The binder covers a surface of the DUF3783 domain-containing protein from Eubacteriales in which an exposed strand is flanked by helices. The binder pairs its third strand with that strand, lays its helix against one flank and rests its sheet on the other.

Target sequence: MERIVLYNVKHSENIIKSASNMRIKSIVLSEDMTSKTLKDVLDSAKDYKSGDDIFYNEAKAGIVIFCNVTDKHMDKLLFELRNGSSKADYKAVQTKTNSQWTITRILAQMERESMEYRRSLSAVRT

Starting binder: MREIRVEIFFVKLTKTYVAFIVDPNEPEPEQLSGGETLEDAKSMARRAIKNMYLGEDVEPVFIVSKKTLN

The predicted pose of the binder on its target:
Amino acid sequence: MERIVLYNVKHSENIIKSASNMRIKSIVLSEDMTSKTLKDVLDSAKDYKSGDDIFYNEAKAGIVIFCNVTDKHMDKLLFELRNGSSKADYKAVQTKTNSQWTITRILAQMERESMEYRRSLSAVRT
Amino acid sequence: MREIRVEIFFVKLTKTYVAFIVDPNEPEPEQLSGGETLEDAKSMARRAIKNMYLGEDVEPVFIVSKKTLN
Repeated sequence: MERIVLYNVKHSENIIKSASNMRIKSIVLSEDMTSKTLKDVLDSAKDYKSGDDIFYNEAKAGIVIFCNVTDKHMDKLLFELRNGSSKADYKAVQTKTNSQWTITRILAQMERESMEYRRSLSAVRT
Repeated sequence: MREIRVEIFFVKLTKTYVAFIVDPNEPEPEQLSGGETLEDAKSMARRAIKNMYLGEDVEPVFIVSKKTLN
């Protein structure tokens, strides 16, 4: 079953609608849900319904996690994230490894990767 | 046609590959995580570029970094 997990995505209603048009269910996380593992979120969280409250804080990083999404559908969602109004700092694909991690840990790891990437750019003098 | 740079790193902690899609016209790189093999990461990035730039004449250029990330 194709799903996307969203936390702190700017204007997330647009990407949720794009996913729904492809019959992809969306799980929109509140801040207190970020202590759950990705597996637990997928097993227990309710699908987003139109009109539900959506958490957003511009001071925090946002993420979209593609869970069992086909390549064709993921490509369309990535197009919408690039060209539409929904914005997320990070995009990840569910793996066996990150399914066992809390949402908070997944975000922290991607932030670490981003910081280390930027440090590697500074180390290259050419 | 314009080239889109894709920098791929092995991440030691997760034993996966992360791709940074670098468009000189964009202020920030696009970070995609989830490739368990180098070939999966390349394939994922290639597909992402095709659809992120739908209708644009672009080509990915892959750079597999010798550096690893933690």

All structures and changes in binding described here are computational predictions, not observations. Each trial alters the template, the best design so far. Residues numbered up to 70 belong to the binder, except for the target's Phe66, and all higher numbers belong to the target.

## Trial 1: Glu36Asp and Leu69Ala

The loop changes Glu36Asp and Leu69Ala are together inferior by the score. In the template, Glu36 grazes target Thr95 and Lys96, while Leu69 rests against Glu113 and Glu116. Shortening both may remove support, but the variant cannot be placed reliably on the target, so the cause is uncertain.

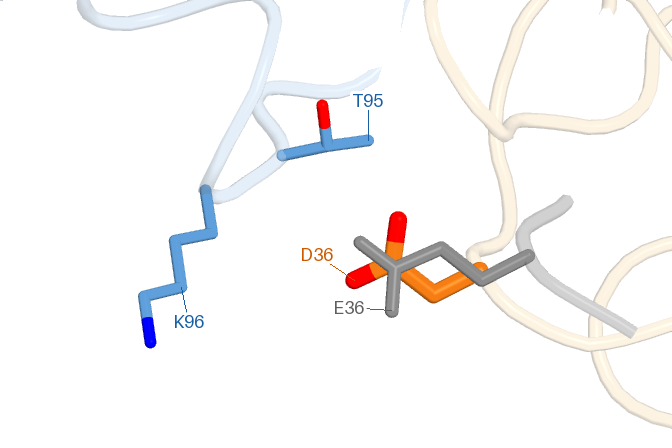
Glu36Asp near Thr95 and Lys96, with the old side chain gray, the new one orange and target residues blue. Only one of the repeated predictions is pictured each time, with dashes for its possible hydrogen bonds; the text goes by what most predictions agree on, which may be fewer bonds.

## Trial 2: Arg47Leu

Arg47Leu, in the binder's helix, is predicted to be highly advantageous. Arginine forms a salt bridge with target Asp71, whereas leucine lies against Asp71, Met74 and Asp75. Nearby, binder Met44 gains contact with target Phe66, and Ser43 a hydrogen bond to Asp71. A compact nonpolar side chain probably seats the helix better, despite the acidic neighbours. This becomes the template.

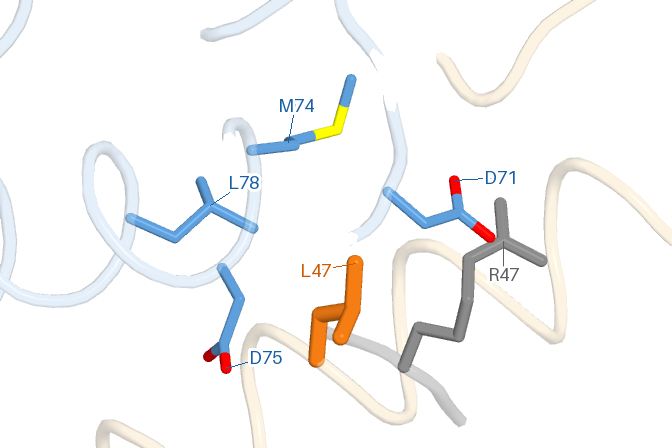
Arg47Leu with target Asp71, Met74, Asp75 and Leu78.

## Trial 3: Phe9Tyr and Val18Thr

With Phe9Tyr and Val18Thr in its first two strands, the design is less likely to bind, by the model. Tyr9 keeps the contact with target Tyr117, and Thr18 adds a hydrogen bond to Glu113. However, binder Gln31 loses its packing against Met110, and Glu36 lets go of Thr95 and Lys96, which may outweigh the gain.

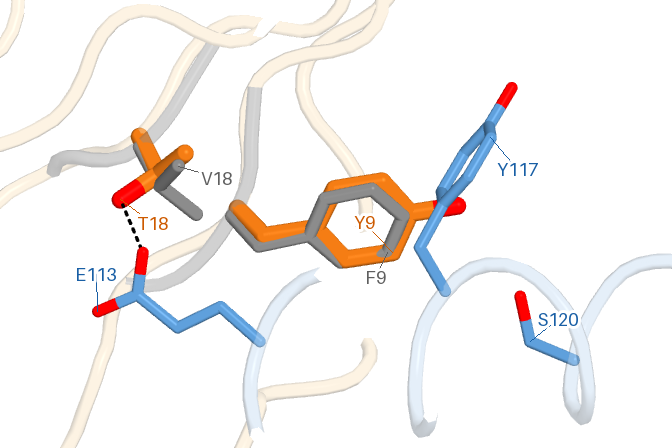
Phe9Tyr and Val18Thr with target Glu113 and Tyr117.

## Trial 4: Ser43Asn

The helix change Ser43Asn is predicted to be tolerated, without benefit. Serine's hydrogen bond to target Asp71 disappears and asparagine finds no lasting partner, suggesting that the bond contributes little. The template keeps serine.

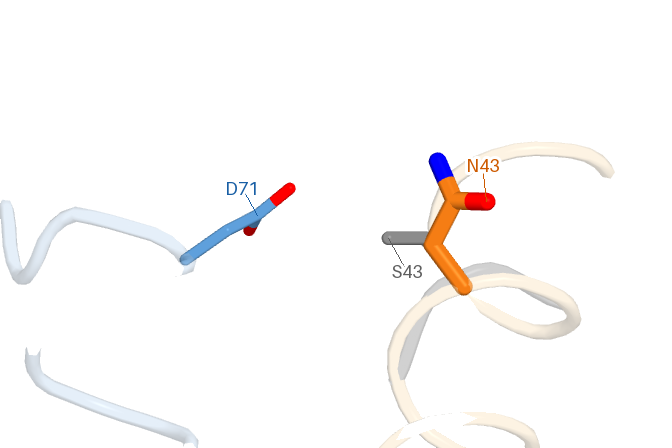
Ser43Asn near target Asp71.

## Trial 5: Phe20Ile and Glu30Arg

Combining Phe20Ile and Glu30Arg in the sheet is far inferior by the score. Phe20 spans target Ser114 and Tyr117, but isoleucine reaches only Tyr117. Arg30 gives up a salbridge partner, Lys91, and brings positive charge near Arg82. Either lost packing or repulsion could be responsible.

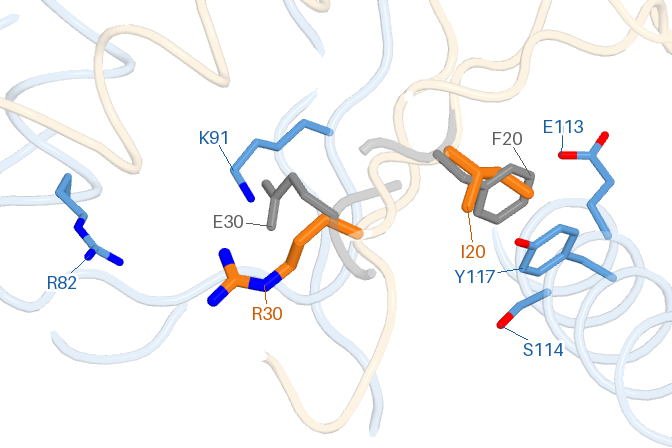
Phe20Ile and Glu30Arg with target Arg82, Lys91, Ser114 and Tyr117.

## Trial 6: Leu32Val

Leu32Val, in the pairing strand, is predicted to be very damaging. Leucine lies against target Lys91, which the shorter valine hardly reaches. Binder Ser33 also loses Met110, and Leu47 loses Asp71. Lysine's hydrocarbon stem offers a packing surface, and leucine's length seems necessary to use it.

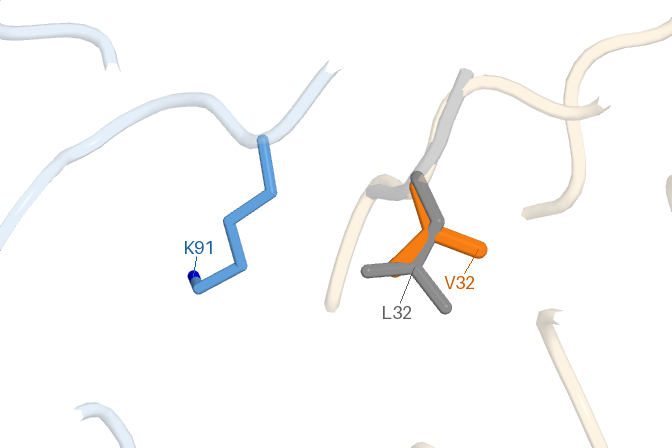
Leu32Val beside target Lys91.

## Trial 7: Asn51His and Asn70Lys

Asn51His in the helix and Asn70Lys at the C-terminus make binding much less likely, by the model. Histidine keeps the hydrogen bonds to target Asp75 and adds contact with Arg82, but the backbone bond to Asn83 goes, as do the contacts of binder Ser43 and Leu47 with Asp71. Position 70 keeps its backbone bonds. The ring may displace the helix, although neither change is tested alone.

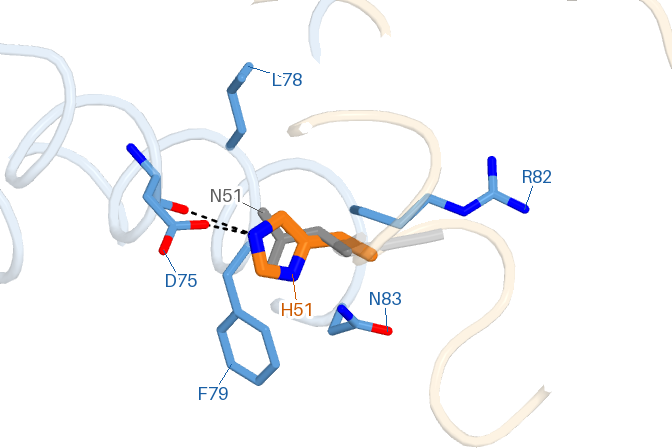
Asn51His with target Asp75, Leu78, Phe79, Arg82 and Asn83.

## Trial 8: Leu13His and Gln31His

Leu13His in a loop and Gln31His in the pairing strand are far inferior by the score. His13 only brushes target Trp101, whose ring leucine packs against. His31 trades a hydrogen bond to the backbone of Met110 for one to Glu113, and binder Ser33 loses Met110. Poorer nonpolar packing at either site is a plausible cause.

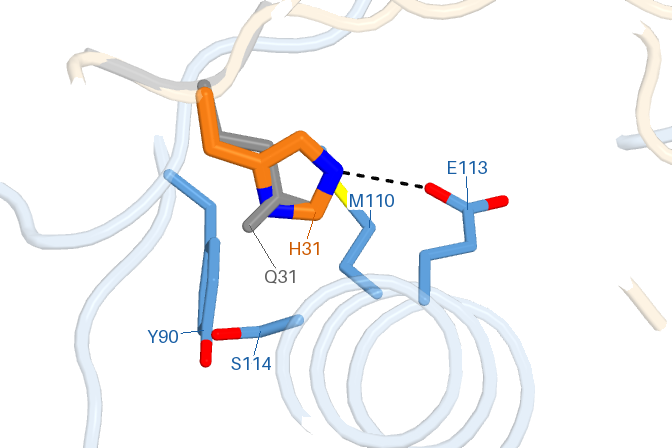
Gln31His with target Tyr90, Met110, Glu113 and Ser114.

## Trial 9: Glu30Trp

Glu30Trp, in the pairing strand, is predicted to be damaging. Tryptophan touches target Leu81, Arg82 and Lys91 but cannot form glutamate's salt bridge with Lys91. As with Arg30, the result suggests that this positive patch prefers an acid.

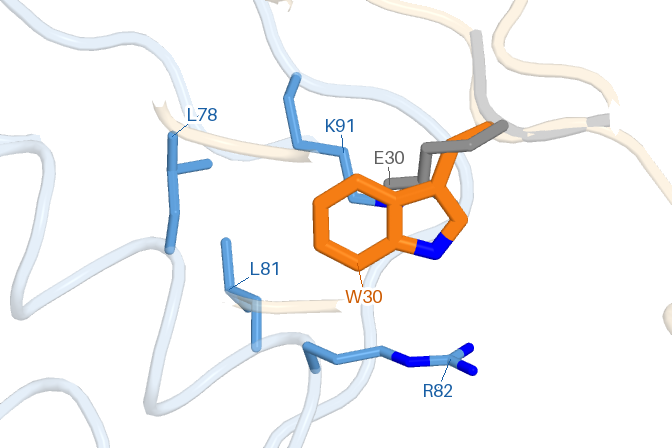
Glu30Trp with target Leu81, Arg82 and Lys91.

## Trial 10: Leu47Lys and Asn70Gln

A design with Leu47Lys and Asn70Gln is much less likely to bind, by the model. Lys47 restores the helix's salt bridge to target Asp71 but abandons Met74 and Asp75. Terminal Gln70 keeps its backbone bonds and adds packing against Glu116. The resemblance to the starting arginine points to position 47, without proving it.

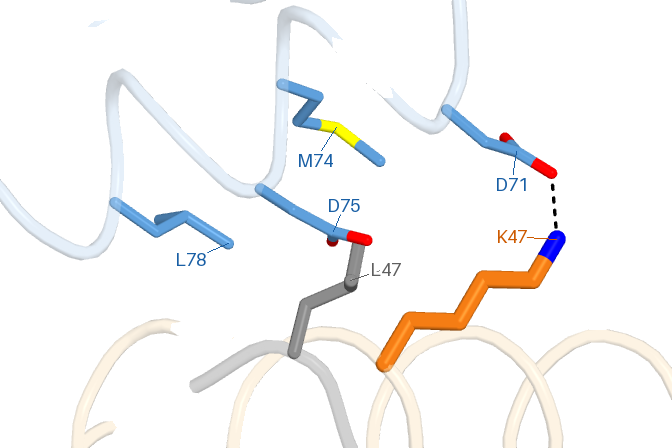
Leu47Lys with target Asp71, Met74 and Asp75.

## Trial 11: Glu28Arg and Gln31Met

Glu28Arg and Gln31Met are together superior by the score. In the pairing strand, Met31 loses glutamine's hydrogen bond but still lies against target Tyr90, Met110 and Ser114, and adds Glu113. In the preceding loop, Arg28 replaces a salt bridge to Arg118 with neighbouring positive charges. Methionine may suit its partly nonpolar site, but the pair cannot show which change helps. Both enter the template.

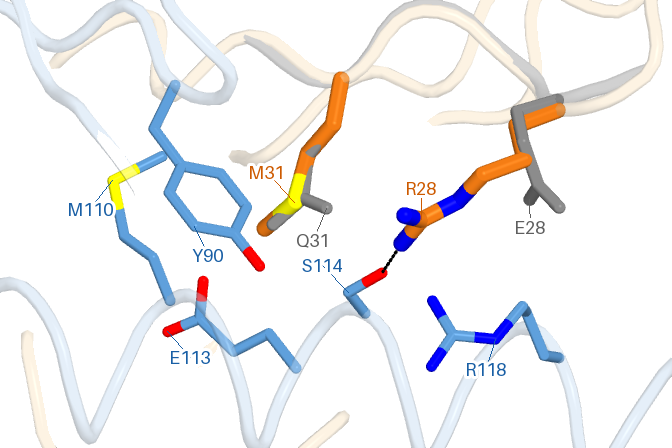
Gln31Met and Glu28Arg with target Tyr90, Met110, Glu113, Ser114 and Arg118.

## Trial 12: Met44Phe

Met44Phe, in the helix, is inferior by the score. Phenylalanine retains methionine's contacts with target Phe66, Met74, Lys91 and Val93, and adds Leu78 and Ala92. These contacts do not explain the decline; perhaps a rigid ring fits less comfortably than a flexible chain.

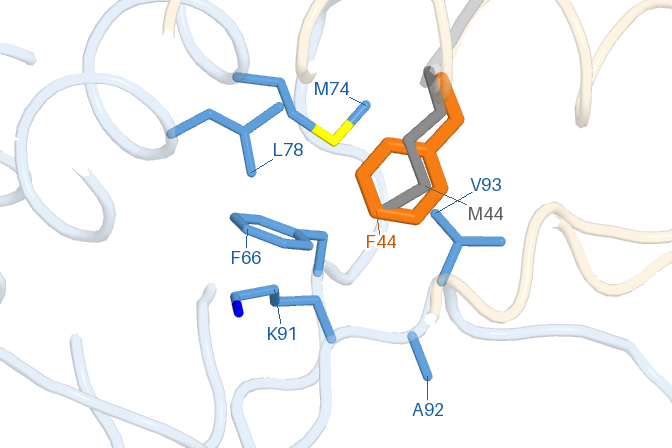
Met44Phe with target Phe66, Met74, Leu78 and Val93.

## Trial 13: Met31Gln

The reversal Met31Gln is predicted to be tolerated, leaving the design about level. Glutamine keeps most of the packing and forms hydrogen bonds to target Glu113 and the backbone of Met110. Either residue seems to serve, hinting that Arg28 contributed to the earlier gain in a way its contacts do not explain. The template retains Met31.

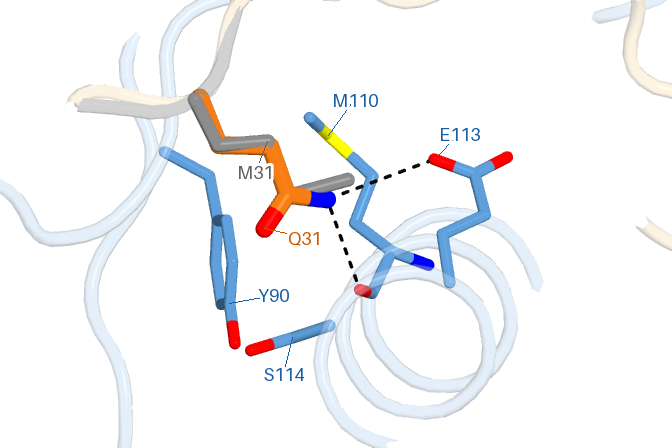
Met31Gln with target Tyr90, Met110, Glu113 and Ser114.

## Trial 14: Ser33Asp

Ser33Asp is predicted to be severely damaging. Ser33 joins the two sheets through backbone hydrogen bonds with target Lys91 and Val93, and nestles against Ala92 and Met110. Aspartate loses the Val93 bond and the Met110 contact. A larger, charged group in this confined position probably pries the strands apart.

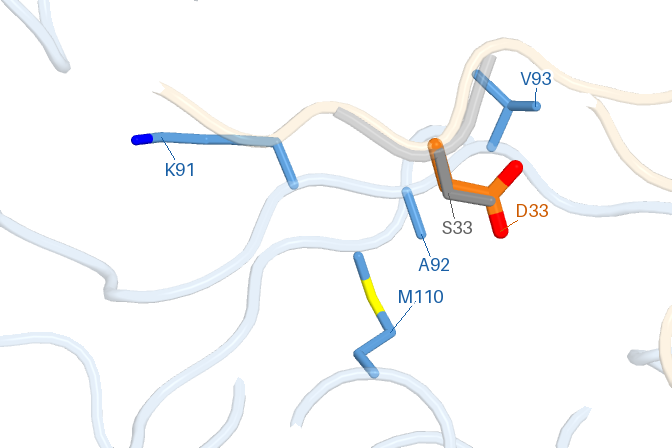
Ser33Asp with target Lys91, Ala92, Val93 and Met110.

## Trial 15: Phe9Lys and Asn51Phe

Phe9Lys in the first strand and Asn51Phe in the helix leave the design far less likely to bind, by the model. They remove a ring that meets target Tyr117 and an amide that bonds to Asp75. Either loss could matter, but no dependable arrangement of the complex emerges to show the new contacts.

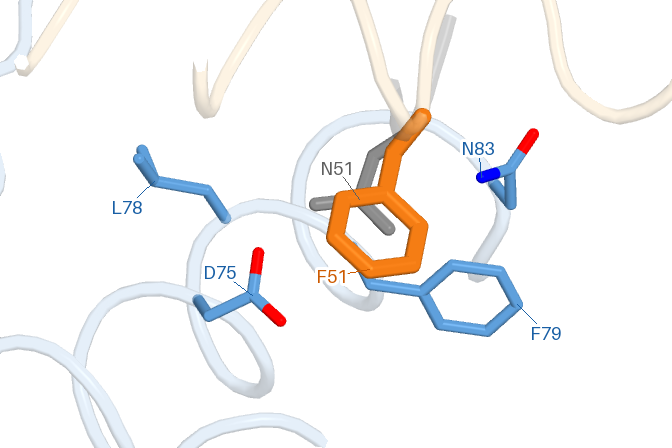
Asn51Phe with target Asp75, Leu78, Phe79 and Asn83.

## Trial 16: Val11Leu and Glu36Asp

Val11Leu with Glu36Asp is far inferior by the score. In the first strand, Leu11 still meets target Glu113. Asp36 keeps Thr95 but loses the hydrogen bond to the backbone of Lys96, while binder Met31 loses Glu113 and Leu47 loses Met74. Both designs containing Asp36 fare poorly, suggesting that glutamate's reach matters, though each carries another change.

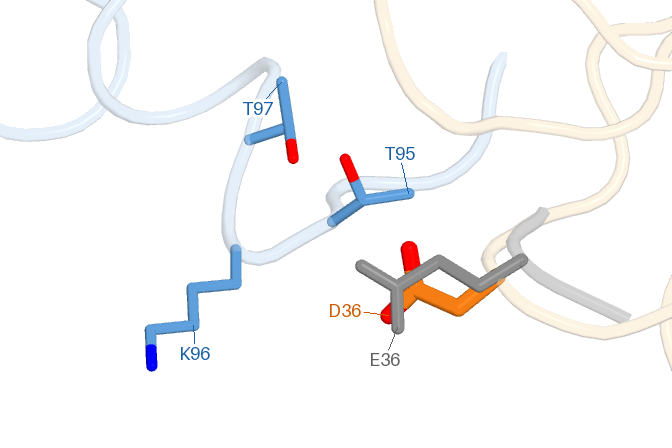
Glu36Asp with target Thr95, Lys96 and Thr97.

## Trial 17: Glu7Gln and Phe9Glu

Glu7Gln and Phe9Glu, in the first strand, are predicted to be very damaging. Both original residues lie against target Tyr117, and Glu7 also forms a hydrogen bond to it. The variant's placement is uncertain, as with Lys9, so a charge may be a poor substitute for the ring.

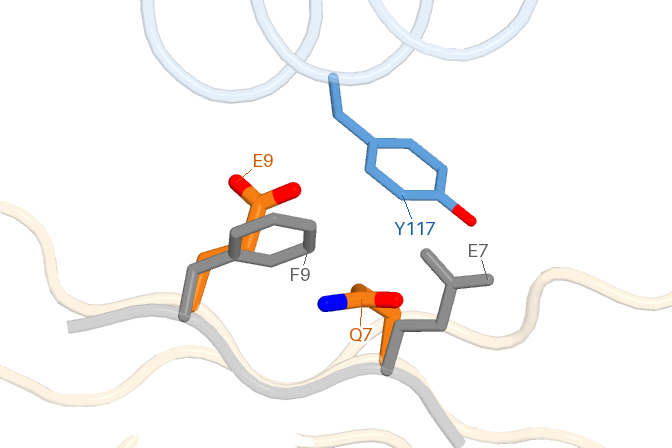
Glu7Gln and Phe9Glu near target Tyr117, with the variant laid onto the template's pose.

## Trial 18: Glu26Ala

The loop change Glu26Ala makes binding much less likely, by the model. Glutamate forms a salt bridge with target Arg82, whereas alanine makes no consistent contact. Binder Thr14 gains a backbone hydrogen bond to Thr97, apparently too little to replace the charge pair.

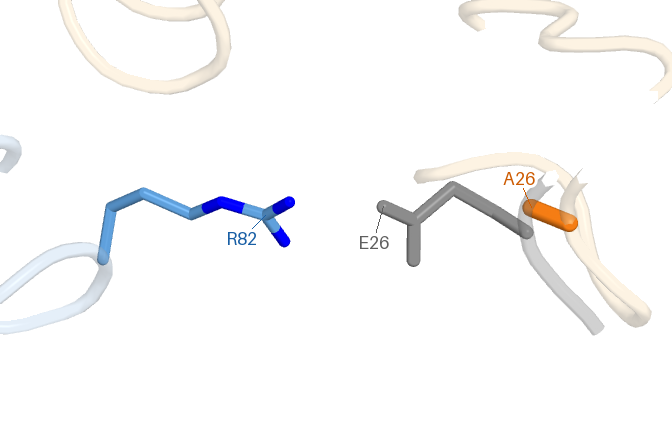
Glu26Ala near target Arg82.

## What the predictions favor

The best design comes from trial 11. It carries Glu28Arg, Gln31Met and Arg47Leu, and is far superior to the start by the score, with a confidently predicted interface.

Final binder: MREIRVEIFFVKLTKTYVAFIVDPNEPRPEMLSGGETLEDAKSMARLAIKNMYLGEDVEPVFIVSKKTLN

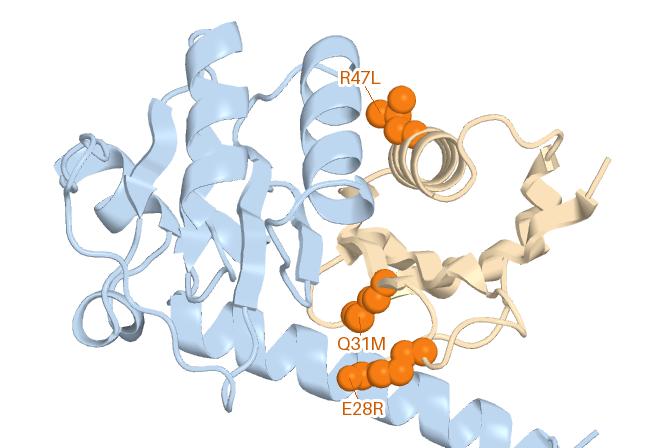
The final complex, with the target pale blue, the binder pale orange and side chains that differ from the start as orange spheres.

Along the pairing strand, the predictions favor a small, uncharged Ser33, with Leu32 and acidic Glu30 against target Lys91. Position 31 accepts methionine or glutamine. In the helix, they favor nonpolar Leu47 and flexible Met44 around target Met74, and in the loop before the pairing strand, acidic Glu26 opposite Arg82.

Paired changes give more tentative support to aromatic Phe9 and Phe20 against target Tyr117, Leu13 against Trp101, Asn51 at Asp75, and Glu36 reaching the backbone of Lys96. The changes to avoid, by the model, are positive charge at 47, a ring at 44, aspartate at 33, a shorter side chain at 32, and loss of the acids at 26 and 30.